Student: A tyrosine stands out at this site, on a helix near several leucines and acidic residues, with a strand alongside. The target is type-1 glutamine synthetase 1 (glnA1) from Dictyostelium discoideum: PRNSLQRAIDRLKNKFGISLKGSFEEEFYLIKKGDNNNSSVASLLNSIEKLDHGTFANYHSLDCYGDILEKITNALEEQGLPIEQLLSESGSGQFEITIDYTDIMEACDRHIIVRQTINSIASYNGYIATFIPKPFDGLVGSGCHAHLSLWDTNDSNLTPDANGECGLSLVNQFFIGGLLKHSKSLTALFNTTPNSYKRLKPFYWSGCNVSWGLDNKESFIRIPSSPFSATDGCSNFEIKTIDHTSNPYLAMAGIIHAGFDGIENSIAPPPPTSLFDQSVLNNQLIPSNFEDAIQSLKENHYLCENIGNDISNAFIHVKLAENKILKELSDDDQILKLLELF

The starting binder is this nanobody: QLQLVESGGGLVQAGGSLRLSCTASGFTYTMGWFRQGPGKEREFVAYISWSGKSTYYADSVKGRFTISRDNAKNTLYLQMNSLKSEDTAVYYCAASITYYGSHLWSEGKYDYWGKGTRVTVSS

Folding the sequences together gives this model.
């Protein structure tokens, strides 16, 4: 898979002189190990501190977890991983960490280290860190959002254009057009378990609409704005659906080949959407289950051939078998099994 | 709605010492002190990490000021020794509930601010 990503990087660079930089927003829950073995989903949920009394919930989550969060950040910095930020997310006991953006191969390598470090530090200090996409039905899911930008051979950011749609250059719009064209197939690479699809629901801000737009949290592609977007354009774009069940190297190889198709064939994306534009919500959704996503990938000969037919075939075979096994488990037993993996 | 309350300001002769305190109503990652002298822009003084292990000082106060915190009391301190007339300013406590990896001397990295406490250093 890492070699497949390197081929994709080289292909984009050789044809168009473009390189990709990015970072991941790593969302996860911290669960304190109880005196009574955390052997059920209910016991795990009881171990998460809930603050639903009209108080400052993000503030209380940080107050309870300050020591473990500092140990995590210190460990990452000691390993040379430049943390951009860590903050409390919407769910009780949920956090997000972002590492400074860099070239995309290194960003993927850093993603692996971040997850390993968080898991190790949590375990050593009496916690379970979980990256499961939807561990608790009543709480917000966990994503692994990718922020990406296109750069030329002079290390200049090609993504922004203040005069372009949503503040983006035309080449970046074509990249997005390719991403949207291939979005259903990419979902198989991004969201590889039955649990993933419990998170990918309309109105959950998971990005399940095959659309794009400025600050649109319901779109597959969100364009983050800044105070300077009107004068400088928007510096990056965000893919919202990716979760931690993905192999980052395969997911990113798929992204690059999809975007390559968009640029090579000048595929304009559809008009952008806003969060509340009902007239545009007739757009297609990404697949609602893994079987439909993987079928779309199987039929996508372009992505499979460029990723590598042997790699694509192995991925499809293994993930279908894994999904079958997981679907035989009760919802709770699936969560307990996934805790071993994510 | 984190609240930061500074105390300890006052009038002090040059060469003297003063200790500022800032009590936070809850958890903070980074805490810092900024100051604004008469007719000047607000400037960075010092910051301290949650554990107290990482501290930084503006060059103008390095060696004379010491920042510390007591997490059991949610209180930040600034011990100011060898005070000079140019240290006259309103001193502001600042805090962040977001961890930032760099540029912690920038005001934009701090989410919450106290109302300030005045320090006047007489000659």
């Amino acid at each position: 898979p890492r070699n497949s990503l390197q081929r994709a990087i080289d292909r984009l660079k050789n044809k168009f002189g473009i390189s990709l930089k990015g970072s991941f927003e790593e969302e996860f829950y911290l669960i304190k190990k109880g005196d009574n073995n955390n052997s059920s989903v209910a016991s795990l949920l009881n171990s998460i501190e809930k603050l639903d009394h009209g108080t400052f919930a993000n503030y209380h989550s940080l107050d309870c977890y300050g020591d473990i969060l500092e140990k995590i950040t210190n460990a990452l910095e000691e390993q040379g991983l430049p943390i951009e930020q860590l903050l409390s997310e919407s769910g009780s006991g949920q956090f997000e960490i972002t590492i400074d953006y860099t070239d995309i191969m290194e960003a993927c390598d850093r993603h692996i280290i971040v997850r390993q470090t968080i898991n190790s530090i949590a375990s050593y200090n009496g916690y379970i860190a979980t990256f499961i996409p939807k561990p608790f039905d009543g709480l917000v899911g966990s994503g692994c959002h990718a922020h990406l930008s296109l750069w030329d051979t002079n290390d200049s950011n090609l993504t922004p254009d203040a005069n372009g749609e949503c503040g983006l250059s035309l080449v970046n719009q074509f990249f997005i057009g390719g991403l949207l064209k291939h979005s259903k197939s990419l979902t198989a690479l991004f969201n590889t378990t039955p649990n993933s699809y419990k998170r990918l629901k309309p109105f959950y801000w998971s990005g399940c609409n095959v659309s794009w737009g400025l600050d649109n949290k319901e779109s597959f592609i969100r364009i983050p704005s800044s105070p300077f977007s009107a004068t400088d354009g928007c510096s990056n774009f965000e893919i919202k659906t990716i979760d931690h069940t993905s192999n980052p190297y395969l997911a990113m190889a798929g992204i690059i080949h999809a975007g390559f198709d968009g640029i090579e064939n000048s595929i304009a994306p559809p008009p952008p959407t806003s969060l509340f534009d009902q007239s545009v919500l007739n757009n297609q959704l990404i697949p609602s289950n893994f079987e439909d996503a993987i079928q779309s990938l199987k039929e996508n000969h372009y992505l499979c051939e460029n990723i590598g037919n042997d790699i694509s075939n192995a991925f499809i075979h293994v993930k279908l078998a894994e999904n079958k096994i997981l679907k035989e488990l009760s919802d709770d037993d699936q969560i307990l099994k996934l805790l071993e993996l994510f | 709605q984190l609240q930061l309350v500074e105390s300890g300001g006052g009038l002090v002769q040059a060469g003297g010492s003063l200790r500022l305190s800032c009590t936070a109503s809850g958890f903070t990652y980074t805490m810092g002190w900024f100051r604004q002298g008469p007719g000047k822009e607000r400037e960075f003084v010092a910051y301290i990490s949650w554990s107290g292990k990482s501290t930084y000082y503006a060059d103008s106060v390095k060696g004379r000021f010491t920042i510390s915190r007591d997490n059991a009391k949610n209180t930040l301190y600034l011990q100011m020794n060898s005070l000079k007339s140019e240290d006259t300013a309103v001193y502001y406590c600042a805090a962040s509930i977001t961890y930032y990896g760099s540029h912690l001397w920038s005001e934009g990295k701090y989410d919450y601010w106290g109302k300030g406490t005045r320090v006047t250093v007489s000659s």

How should I read the comparisons?

Tutor: The structures and binding outcomes are all computed, and none has been measured. Each candidate is built from the best design so far, the reference, and compared with it. Numbering is sequential along each chain, without an antibody scheme. The starting nanobody has no reliably predicted place on the target.

Student: What's the verdict on Y to S at position 47, Y to R at position 100 and G to D at position 108?

Tutor: Indifferent: predicted binding is just as poor. The mutations remove a ring beside the nanobody's second binding loop, CDR2, and add charges to the third, CDR3. Neither version docks convincingly, so there are no contacts to interpret.

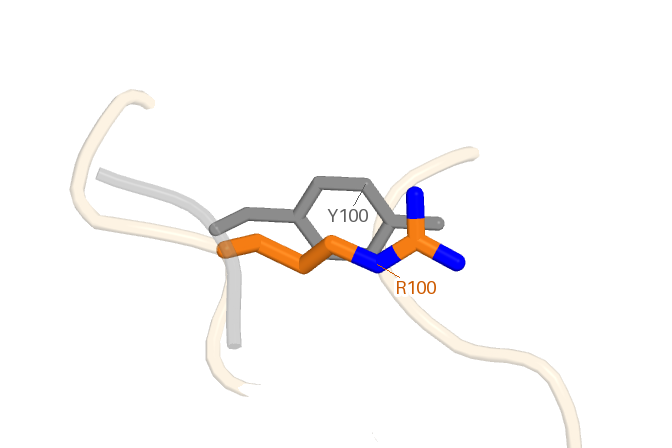
Y to R at position 100, with the old binder overlaid on the new pose, the old side chain gray and the new orange; target residues, blue elsewhere, are too distant to draw. In every panel, a dashed line is a polar contact in that particular model; only those that persist from model to model count as bonds in the text.

Student: How would you characterise G to R at position 26 with T to V at position 98?

Tutor: Neutral: modelled binding stays equally poor. The first loop, CDR1, gains a positive charge and CDR3 trades a hydroxyl for a methyl group, but the placement remains uncertain. The start is still the reference.

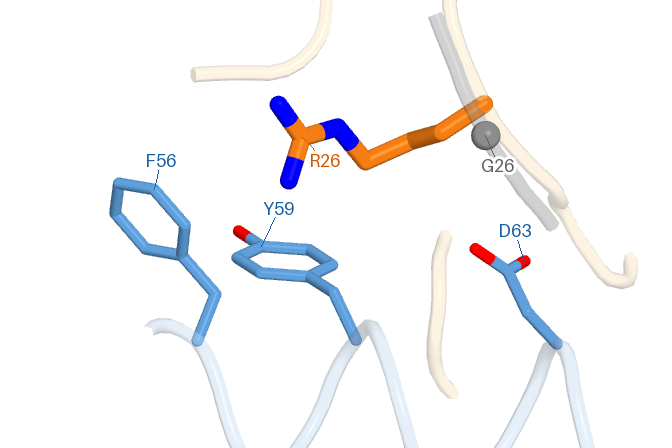
G to R at position 26, with target residues F56, Y59 and D63.

Student: Do F to L at position 27, Y to S at position 47 and K to G at position 53 weaken or strengthen the association?

Tutor: Neither, by prediction. All three shrink side chains in or beside CDR1 and CDR2, and the binder still finds no dependable position. None is kept.

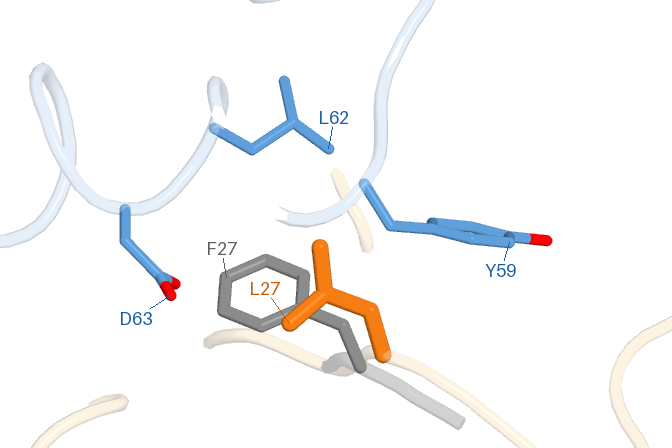
F to L at position 27, with the old binder overlaid on the new pose beside target Y59, L62 and D63.

Student: Would you expect Y to S at position 47, alone, to loosen the hold?

Tutor: No, the predicted hold is as poor as before. Replacing this ring with a small polar group does not by itself settle the binder anywhere, and the reference stands.

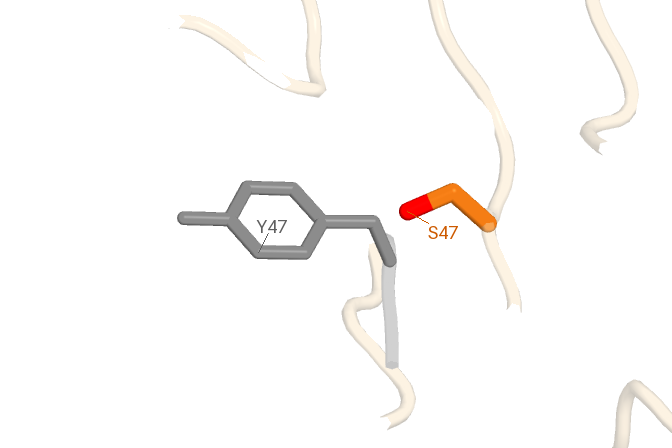
Y to S at position 47, with no target residue near enough to draw.

Student: What's the verdict on Y to W at position 29 with T to V at position 98?

Tutor: Favorable: stronger predicted binding, and a new reference. The binder now has a credible pose, with its W29 against the target's helical L69 and E70, and its V98 against L87 on the target's strand. The broader ring and the nonpolar valine plausibly cover those leucines better. V98 did not rescue the earlier candidate carrying R26, which hints that W29 matters, but neither mutation is tested alone.

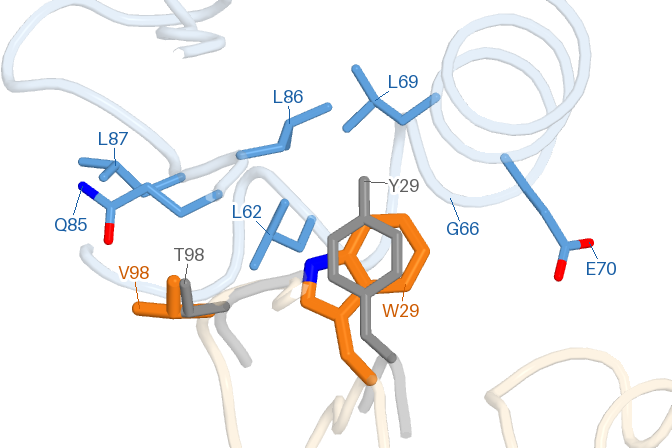
Y to W at position 29 and T to V at position 98, with target residues including L69, E70 and L87.

Student: Characterise Y to S at position 47, W to R at position 50 and S to R at position 102.

Tutor: Very favorable: computed binding improves greatly, and all three enter the reference. The binder's W50 lies against target G66 and E70, whereas R50 both rests on E70 and forms a salt bridge with it. R102 pairs with target D100, where serine has no lasting contact. Positive side chains seem to suit these acidic spots, though the credit cannot be divided. Position 47 has no steady partner either way.

Elsewhere, binder L2 and the F27 backbone engage target Y59, and binder I97 meets target N58, while binder S51 loses its hydrogen bonds to E70.

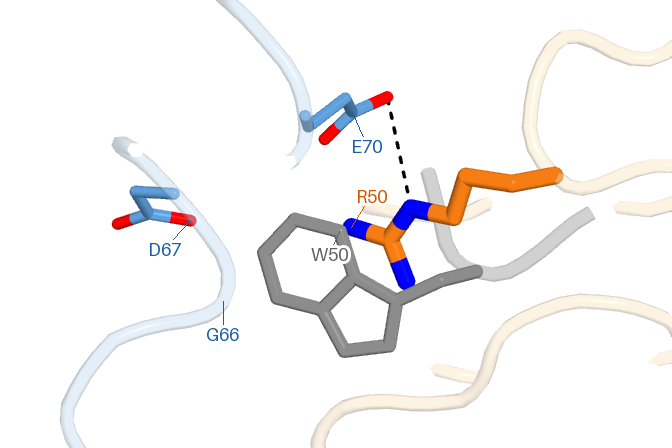
W to R at position 50, with target G66, D67 and E70.

Student: Do G to L at position 26 and G to F at position 101 weaken or strengthen the association?

Tutor: They weaken it sharply in the model, so both are dropped. L26 leans on target Y59, which glycine only grazes. G101 makes backbone hydrogen bonds with target I83 and E84; F101 lies against P82, I83 and E84 but keeps only the E84 bond. Binder F27 also loses its bond to Y59, and I97 its packing on N58 and Y59. Glycine allows close backbone approaches, so added bulk at either position may disturb the fit.

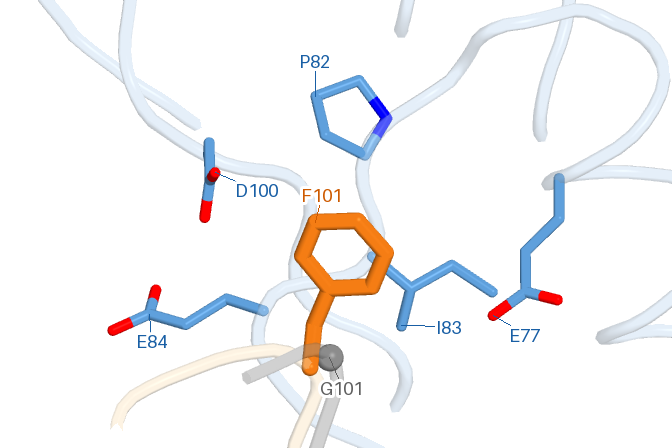
G to F at position 101, with target residues including P82, I83 and E84.

Student: Would you expect W to Y at position 29, R to N at position 50 and G to H at position 101 to loosen the hold?

Tutor: Yes, the predicted hold loosens greatly, and no trustworthy pose remains. The reference, which stays, has W29 on target L62, L69 and E70, R50 paired with E70, and G101 bonded to I83 and E84. A smaller ring, a lost charge and a crowded backbone could each contribute.

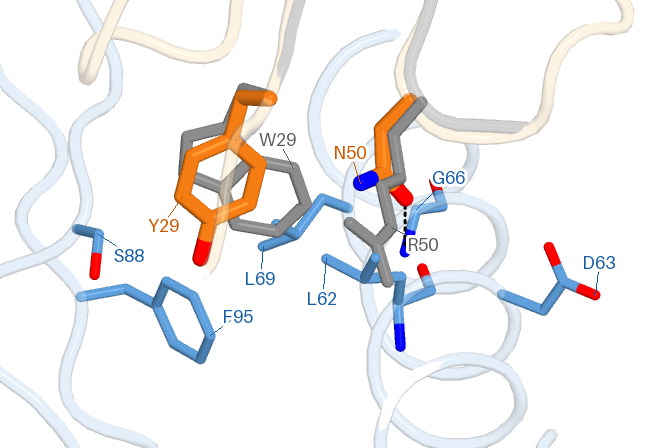
W to Y at position 29 and R to N at position 50, with the old binder overlaid on the new pose near target residues including L62, G66 and L69.

Student: What's the verdict on S to K at position 51, K to G at position 53 and K to D at position 109?

Tutor: Mildly favorable: predicted binding is slightly stronger, and this becomes the reference. S51 has no steady partner, while the longer K51 reaches from CDR2 to target N74 and forms a salt bridge with E77. That may explain the gain, although positions 53 and 109, with no stable contact before or after, could act indirectly.

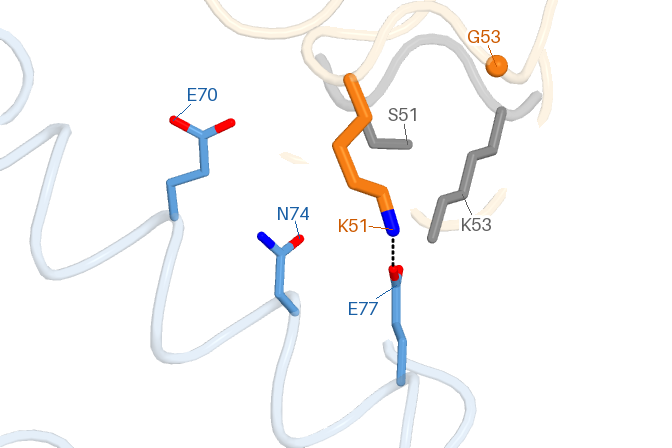
S to K at position 51 and K to G at position 53, with target E70, N74 and E77.

Student: How would you characterise K to S at position 51 with G to S at position 101?

Tutor: Neutral: computed binding is about the same, and the reference stays. The lysine's contacts vanish, but S101 hydrogen-bonds to target E77 and nestles against P82 and I83, keeping the backbone bond to I83 though not E84. Binder Y99 shifts its packing from target L86 to E77. Gains may offset losses, and a small polar residue seems tolerable at 101.

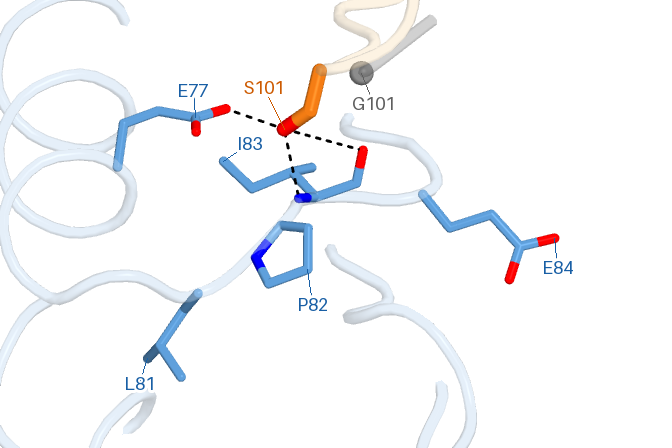
G to S at position 101, with target residues including E77, P82, I83 and E84.

Student: Do T to I at position 28, K to S at position 51 and W to T at position 105 weaken or strengthen the association?

Tutor: They weaken the predicted association and are discarded. Position 51 gives up target N74 and E77, while the binder's G26 backbone gains a bond to Y59. Positions 28 and 105 have no persistent target contact in either form. The lost salt bridge may matter, but so might changes in loop shape that the contacts don't reveal.

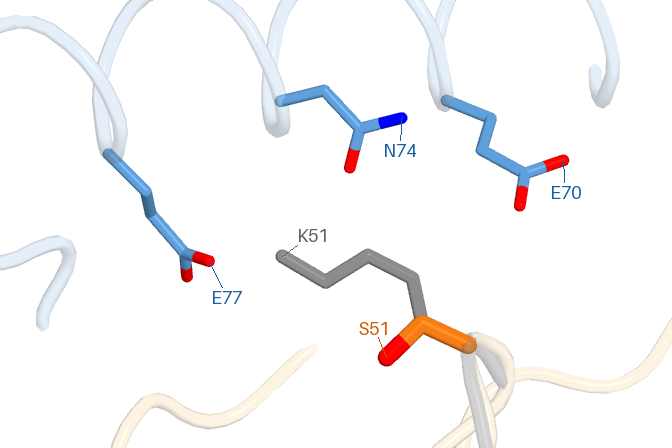
K to S at position 51, with target E70, N74 and E77.

Student: Would you expect K to S at position 51 with V to I at position 98 to loosen the hold?

Tutor: No, the modelled hold is essentially unchanged, and the reference is retained. I98 sits on target L87 as valine does, suggesting that either branched side chain fits. The lysine's contacts go again, and binder Q1 picks up target F56, perhaps compensating.

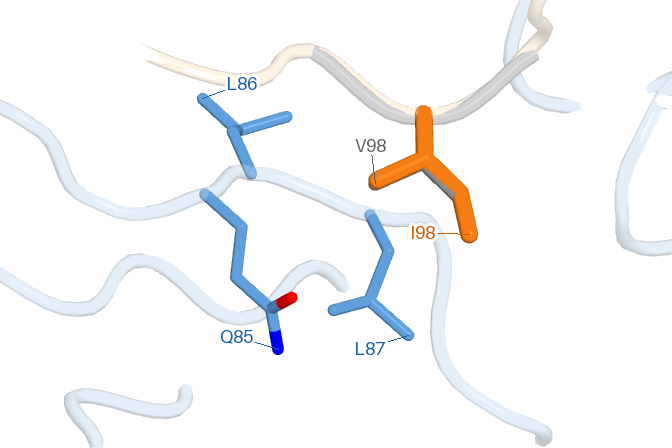
V to I at position 98, with target Q85, L86 and L87.

Student: What's the verdict on G to R at position 26, K to S at position 51 and W to Y at position 105?

Tutor: Unfavorable: much weaker predicted binding, so the reference remains. R26 gains a salt bridge with target D63, yet binder F27 loses its backbone bond to Y59 and W29 leaves target L62. S51 only brushes E70, and position 105 stays unengaged. Both bulky replacements of G26 in a well-placed binder accompany the loss of that F27 bond, suggesting that CDR1 needs the glycine, though neither is isolated.

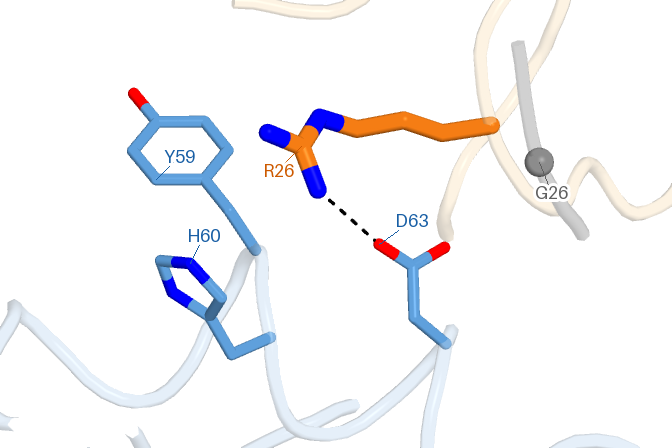
G to R at position 26, with target Y59, H60 and D63.

Student: Characterise K to Q at position 51, S to Y at position 54 and W to Y at position 105.

Tutor: Modestly favorable: computed binding improves slightly, making this the reference. Q51 exchanges lysine's contacts with target N74 and E77 for packing and a hydrogen bond at E70. Its neutral amide may sit more comfortably beside the binder's R50 than a second positive charge does. Neither new tyrosine steadily touches the target, so their share is unclear.

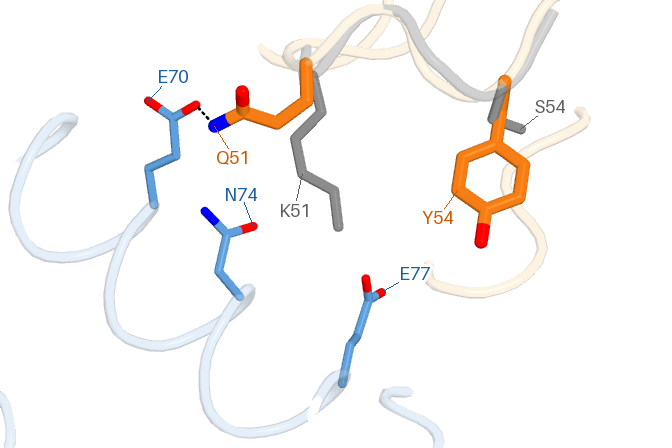
K to Q at position 51 and S to Y at position 54, with target E70, N74 and E77.

Student: Do T to I at position 30 and Q to S at position 51 weaken or strengthen the association?

Tutor: They weaken it, by prediction, and neither is kept. Serine loses glutamine's hydrogen bond and packing with target E70, probably because it is shorter. Position 30 has no regular target partner either way, although an effect on neighboring W29 is possible.

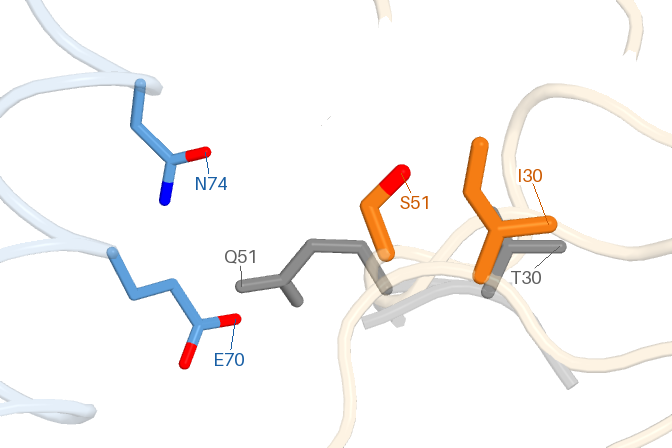
Q to S at position 51 and T to I at position 30, with target E70 and N74.

Student: Would you expect F to R at position 27 to loosen the hold?

Tutor: Yes, the predicted hold is far looser, so phenylalanine stays. Its ring covers target L62 and G66. Arginine keeps G66 and forms salt bridges with D67 and E70, but abandons L62 and the backbone bond to D63. Binder W29 also loses L62, Y99 loses T73, and G101 loses its bond to I83. Even on this acidic helix, new charge pairs apparently cannot repay the loss of nonpolar packing.

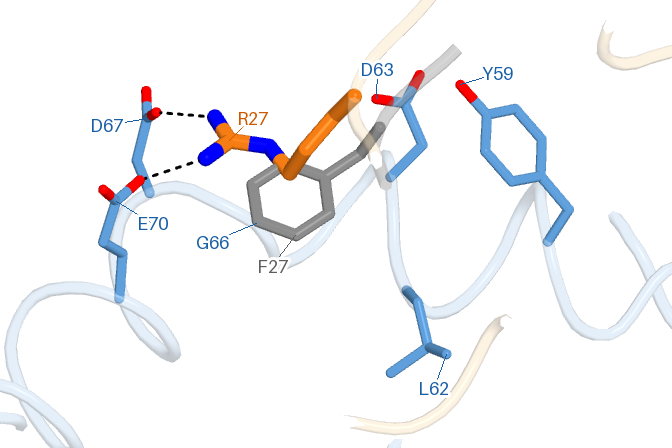
F to R at position 27, with target residues including L62, G66, D67 and E70.

Student: What's the verdict on Q to V at position 51?

Tutor: Unfavorable: weaker predicted binding, and the reference keeps glutamine. Valine touches target N74, but its side chain cannot hydrogen-bond to E70. New contacts from binder G26 to Y59 and W29 to T73 seem not to compensate. As a single mutation, this supports the value of glutamine's reach and polar tip.

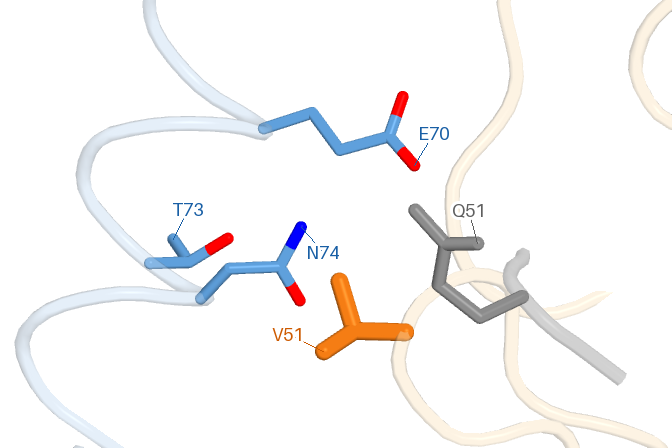
Q to V at position 51, with target E70, T73 and N74.

Student: Which design comes out best overall?

Tutor: The current reference, predicted to bind far better than the start and with a confidently modelled interface. It carries W29, S47, R50, Q51, G53, Y54, V98, R102, Y105 and D109: QLQLVESGGGLVQAGGSLRLSCTASGFTWTMGWFRQGPGKEREFVASISRQGGYTYYADSVKGRFTISRDNAKNTLYLQMNSLKSEDTAVYYCAASIVYYGRHLYSEGDYDYWGKGTRVTVSS

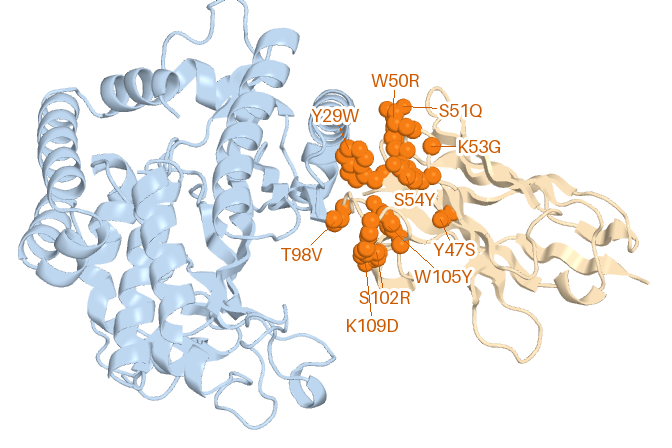
The whole final complex, with the target pale blue, the binder pale orange and side chains that differ from the start as orange spheres.

Student: So what does this target want from a binder?

Tutor: Along the target's helix, the predictions favor aromatic residues at binder positions 27 and 29, covering L62, G66 and L69, with the binder's nonpolar L2 and I97 against Y59. Target E70 is best served by arginine at 50 and a hydrogen-bonding glutamine at 51, with lysine at 51 a close alternative that reaches E77.

At the strand, they favor valine or isoleucine at binder position 98 against L87, Y100 against Q85, and backbone hydrogen bonds from Y99 to L86 and from a small residue at 101 to I83 and, with glycine, E84. The binder's Y99 also spans to the helix, touching T73 and bonding to E77.

They disfavor short side chains in place of Q51 and, less certainly, bulk at 26 or 101. Above all, they favor adding salt bridges only where the aromatic packing and backbone bonds survive.